Designing a nanobody against a Panagrellus redivivus tyrosine phosphatase

An arginine on a helix sits amid this site on a protein-tyrosine-phosphatase from Panagrellus redivivus, with leucine and methionine on one side and charged loops on the other. Every structure and effect described here is a model's prediction, plausible but untested.

Target: MYSYKLYVYGINGLAPITVVTRLTGCKGISPKELFILYFVSPICGSAFGNILMTSPKPAQKVTSLDDKSILLSGKTLRDQLVEMTDTMFNDRYMLIDVRKPHEYEGGHIKHAINIYQKDQTVKYLYERDCFNIRKFRIPIFYSETKTRALLMLQAVRKADRGRNMSRYAFLDYPEQYVLDGGYKEFYTSFNAERDLCEPNLYVPRQQG

Starting nanobody: EVQLVESGGGLVQAGGSLRLSCVASGIDIKDDMMAWYRQPPGNERDWVATIDDDKPEYADSVKGRFTVSRDNAKNTLYLQMNSLEPEDTATYYCWDVDDDIWGQGTLVTVSS

Numbering runs sequentially along each chain, without an antibody scheme. Swaps are always in the binder, and each mutant is compared with the template, the best design so far.

Q: What does M33W/V97Y do to the starting design?

A: The predicted effect is strongly positive, and this becomes the template. In CDR1, M33 meets only target L151, whereas tryptophan spans K118, R148, L151 and M152. In CDR3, Y97 keeps valine's contacts with target T147 and L151. The rings plausibly cover this helical surface better, though the pose also shifts and neither swap is isolated.

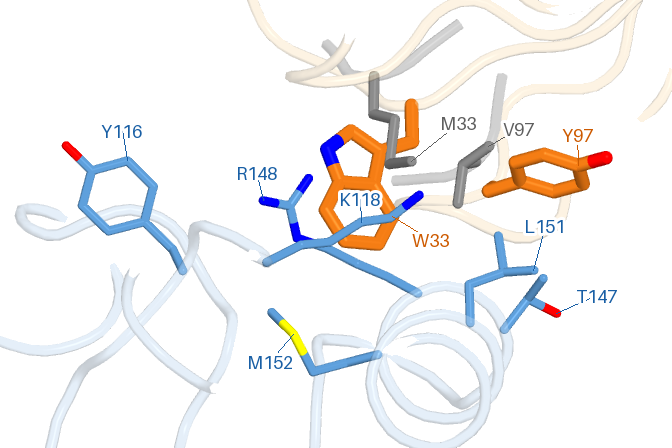
M33W/V97Y near target K118, T147, R148, L151 and M152, with old side chains gray, new ones orange and the target blue. These views use one predicted model apiece and draw its polar contacts as dashes; a bond that most other predictions lack is treated as absent in the text.

Q: How does K30E/D98Q fare?

A: It underperforms badly in silico. The backbone of K30 in CDR1 hydrogen-bonds to target K100, while D98 in CDR3 forms salt bridges with K100, R148 and R205. Glutamine lacks the charge for those bridges, which may be why the model cannot place the mutant reliably.

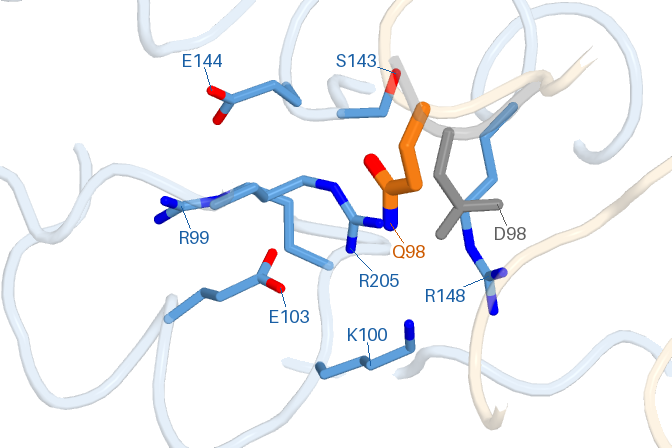
D98Q laid onto the template's pose, near target K100, R148 and R205.

Q: What about D28W/D99I?

A: The pair is expected to help, and both swaps enter the template. D28 only grazes target R205, but W28 makes a backbone hydrogen bond to it and rests against Q207. D99 bridges to R205 yet lies near the target's negative E144. Isoleucine gives up the bridge while still touching R205, probably relieving that repulsion.

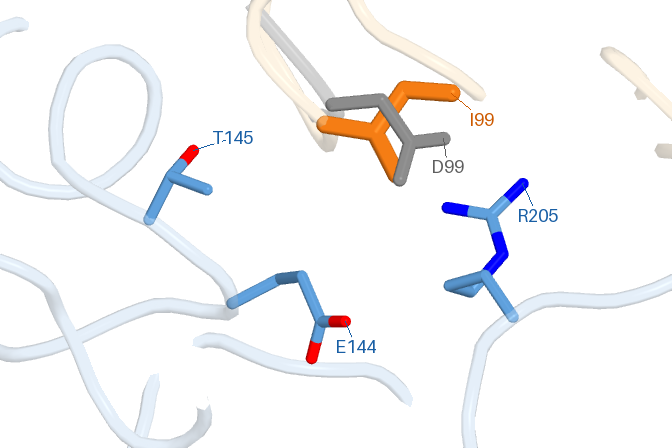
D99I beside target E144, T145 and R205.

Q: What happens with W33M/Y97V?

A: The predicted effect is strongly negative. M33 retains only R148 from tryptophan's broad footprint on the target. V97 still touches the helix but lacks Y97's backbone hydrogen bond with target R148. This reversal supports the aromatic pair without separating their contributions.

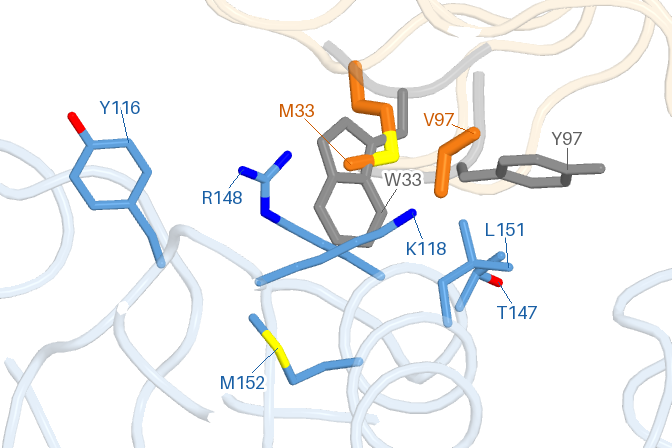
W33M/Y97V against target K118, T147, R148, L151 and M152.

Q: And Y97K/D98N?

A: These swaps are expected to hurt greatly, and no dependable pose emerges. Lysine replaces the ring lying against target T147 and L151, bringing positive charge near R148. Asparagine resembles D98 in shape but cannot form its salt bridges with R148 and R205. Either change could be responsible.

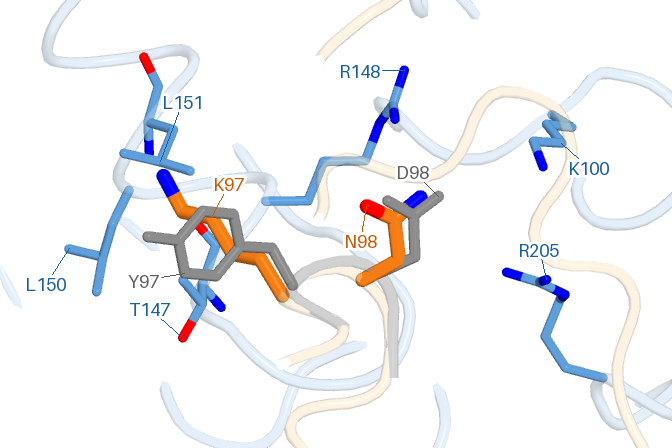
Y97K/D98N laid onto the template's pose, near target T147, R148, L151 and R205.

Q: How does W33V/Y97T compare?

A: It falls far short of the template in silico, with its placement uncertain. Both new side chains are short and branched, probably too small to cover the target surface from K118 to T147 and L151 that the rings occupy.

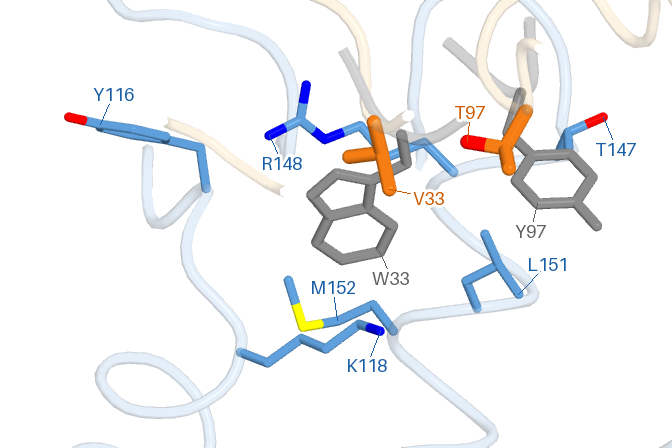
W33V/Y97T near target K118, T147, R148, L151 and M152.

Q: What comes of W33M/D54T?

A: A large negative effect is predicted, and the model settles on no trustworthy arrangement. Threonine cannot replace the salt bridge from D54 in CDR2 to target K118, and methionine removes the ring that touches the same lysine. Keeping Y97 is apparently not enough to offset both changes.

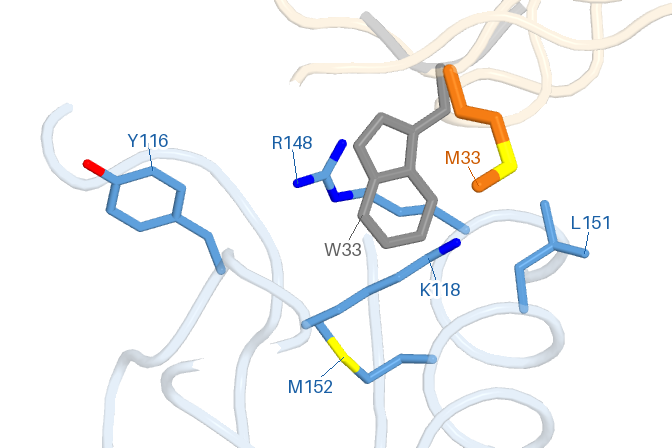
W33M laid onto the template's pose, near target K118, R148, L151 and M152.

Q: What is the effect of G26S/D100R?

A: The mutant heavily underperforms in silico and has no reliable pose. In the template, G26 shares a backbone hydrogen bond with target Q207. Binder D100 hydrogen-bonds to target T145 and T147, including backbone contacts at K146 and T147. A small carboxylate suits such a nest of donors, while a long, positive arginine probably does not, although G26S may also contribute.

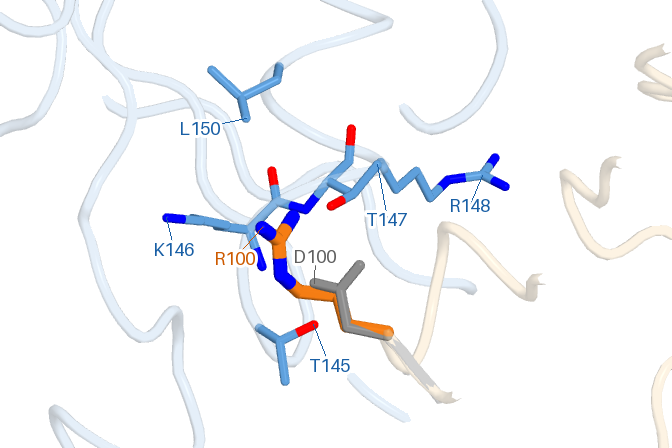
D100R laid onto the template's pose, near target T145, K146 and T147.

Q: Where does G26L/D98G lead?

A: It is expected to hurt severely, leaving the binding mode unresolved. Leucine adds bulk where G26 approaches target Q207. Glycine at 98 removes the whole side chain that lies along target R148 and pairs with both R148 and R205.

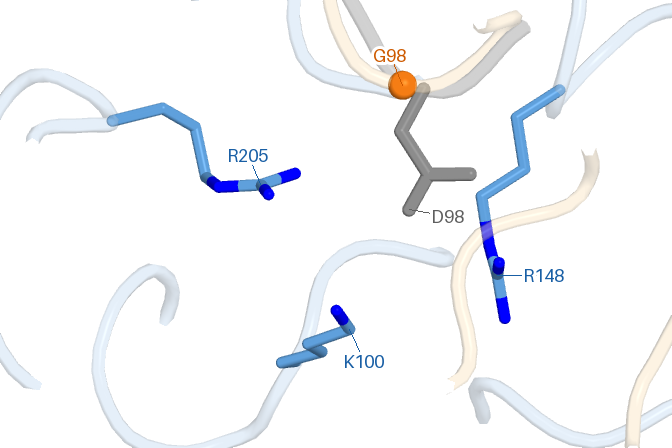
D98G laid onto the template's pose, near target K100, R148 and R205.

Q: What does I27L/Y97F do?

A: The predicted effect is sharply negative. L27 in CDR1 still touches target R205, and F97 still meets T147 and L151. However, the backbone bond from position 97 to R148 disappears, as do binder D100's bonds to the backbone of K146 and T147. CDR3 may sit slightly differently, but the contacts do not fully explain so large a drop.

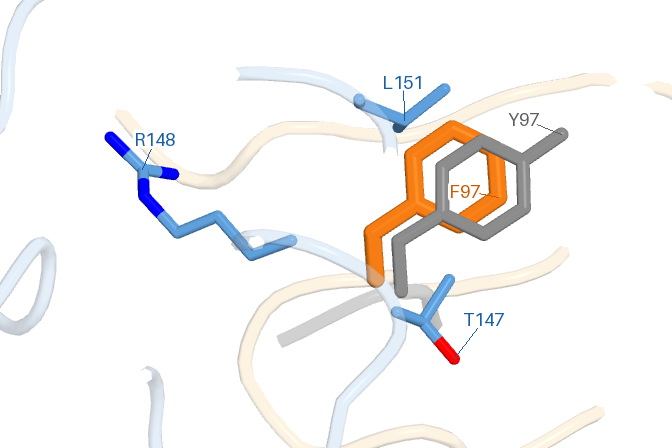
Y97F beside target T147, R148 and L151.

Q: How about K30H/D98N?

A: It underperforms by a wide margin in silico, and its position on the target is unclear. K30 reaches target K100 through its backbone, which histidine could in principle also do. Suspicion therefore falls more on N98, which cannot pair its charge with R148 and R205.

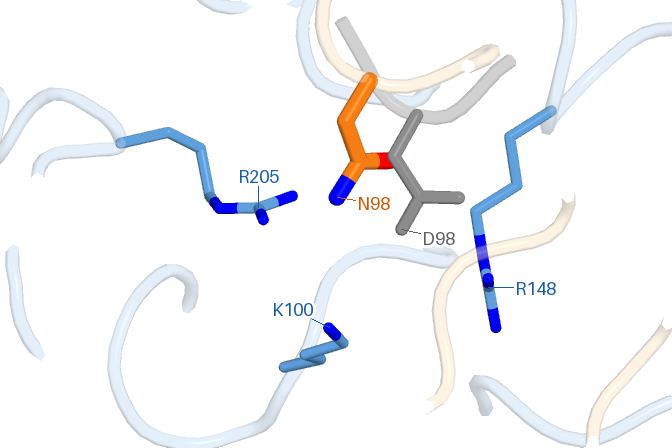
D98N laid onto the template's pose, near target K100, R148 and R205.

Q: What follows from I27Y/D54E?

A: This mutant outperforms the template in silico and replaces it. Y27 keeps isoleucine's contact with target R205, offering a flat ring of the kind that often suits arginine. The longer E54 preserves the salt bridge with target K118 and also lies against it. Binder I99 gains contact with E144.

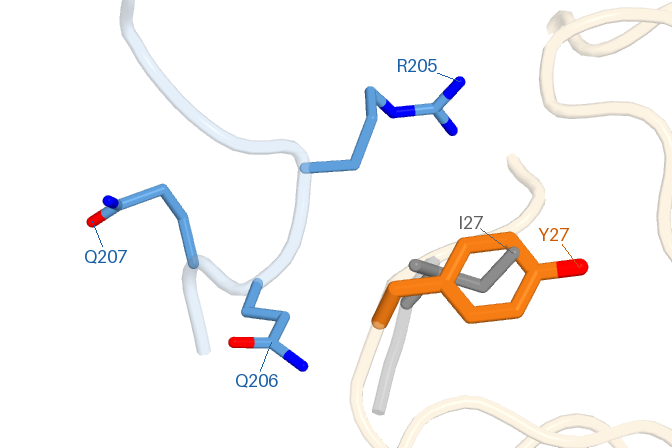
I27Y beside target R205, Q206 and Q207.

Q: How does Y27L/Y97I perform?

A: The predicted effect is negative. L27 scarcely reaches target R205. I97 touches T147, R148 and L151 but lacks tyrosine's backbone bond with R148, and binder D100 loses hydrogen bonds to T145 and K146. As with phenylalanine, a change at 97 coincides with a looser hold nearby, though both mutants also carry L27.

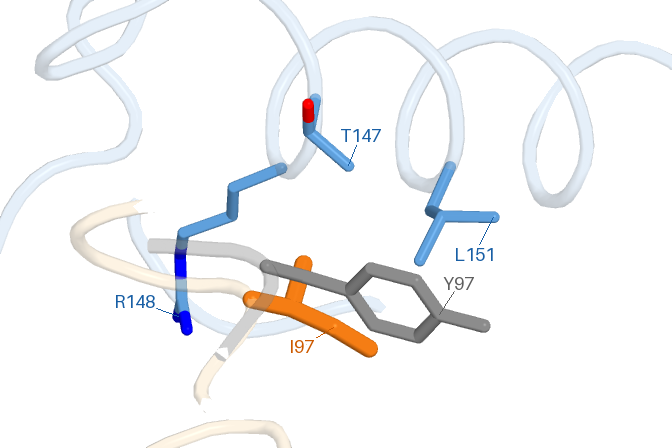
Y97I beside target T147, R148 and L151.

Q: What changes with E54D/E57D?

A: The predicted effect is about neutral, so the template stays. D54 keeps the salt bridge with target K118, and neither acid at 57 makes a lasting target contact. Length at 54 seems to matter little, which suggests that Y27 supplied much of the gain from I27Y/D54E.

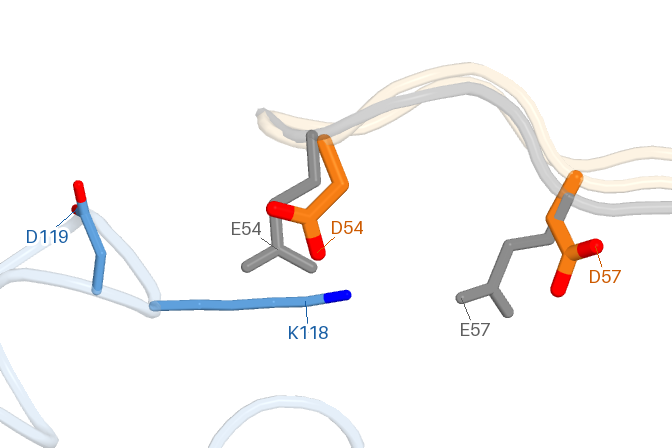
E54D/E57D near target K118 and D119.

Q: What does D52M/D98E bring?

A: It is expected to hurt considerably, and the model finds no convincing pose. Methionine removes the salt bridge from D52 in CDR2 to target K118. E98 keeps its charge, but the extra carbon may misplace it between R148 and R205. The two explanations cannot be separated here.

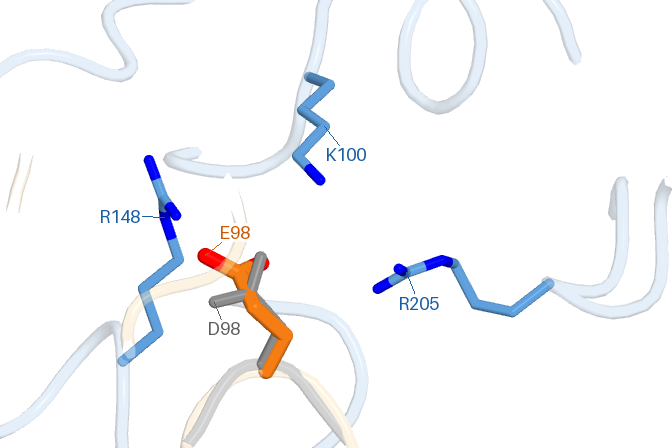
D98E laid onto the template's pose, near target K100, R148 and R205.

Q: And D31Q/D98L?

A: The mutant does far worse in silico and cannot be placed with certainty. D31 in CDR1 only brushes target K100 and R148, so the likelier cause is leucine at 98, a nonpolar group where aspartate pairs with R148 and R205.

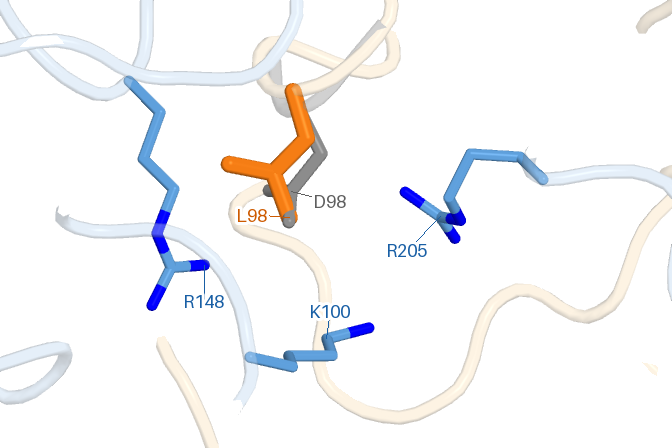
D98L laid onto the template's pose, near target K100, R148 and R205.

The best design carries I27Y/D28W/M33W/D54E/V97Y/D99I. It far outperforms the start in silico, and its interface is modelled with confidence.

Final nanobody: EVQLVESGGGLVQAGGSLRLSCVASGYWIKDDWMAWYRQPPGNERDWVATIDDEKPEYADSVKGRFTVSRDNAKNTLYLQMNSLEPEDTATYYCWDYDIDIWGQGTLVTVSS

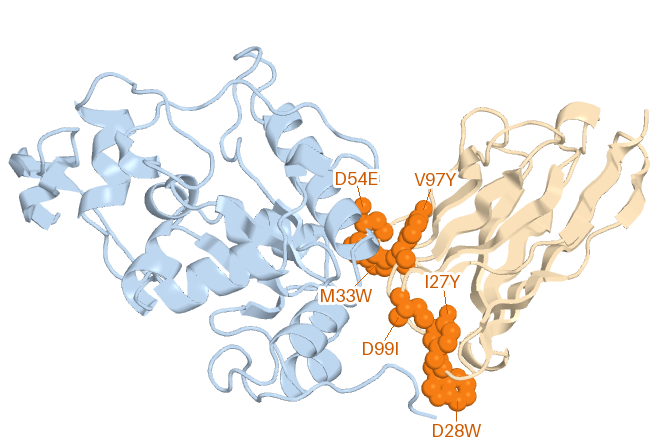
The whole final complex, with the target pale blue, the binder pale orange and side chains that differ from the start as orange spheres.

The predictions favor aromatic cover with well-placed acids around it. Binder W33 spans target K118, R148, L151 and M152, with Y97 against T147 and L151. Y27 and W28 meet the target's R205 to Q207 stretch, and nonpolar I99 lies between E144 and R205. Among the acids, D98 pairs with R148 and R205, D32 with K100 and R205, and D52 and either acid at 54 with K118, while D100 hydrogen-bonds along T145 to T147.

They disfavor shrinking W33, replacing Y97 even with phenylalanine, and putting positive charge at binder position 100, and they hint against an acid at 99 beside E144. Every mutant that replaces D98 does far worse, including the one with glutamate. Since all swaps come in pairs, these preferences for single positions remain inferences.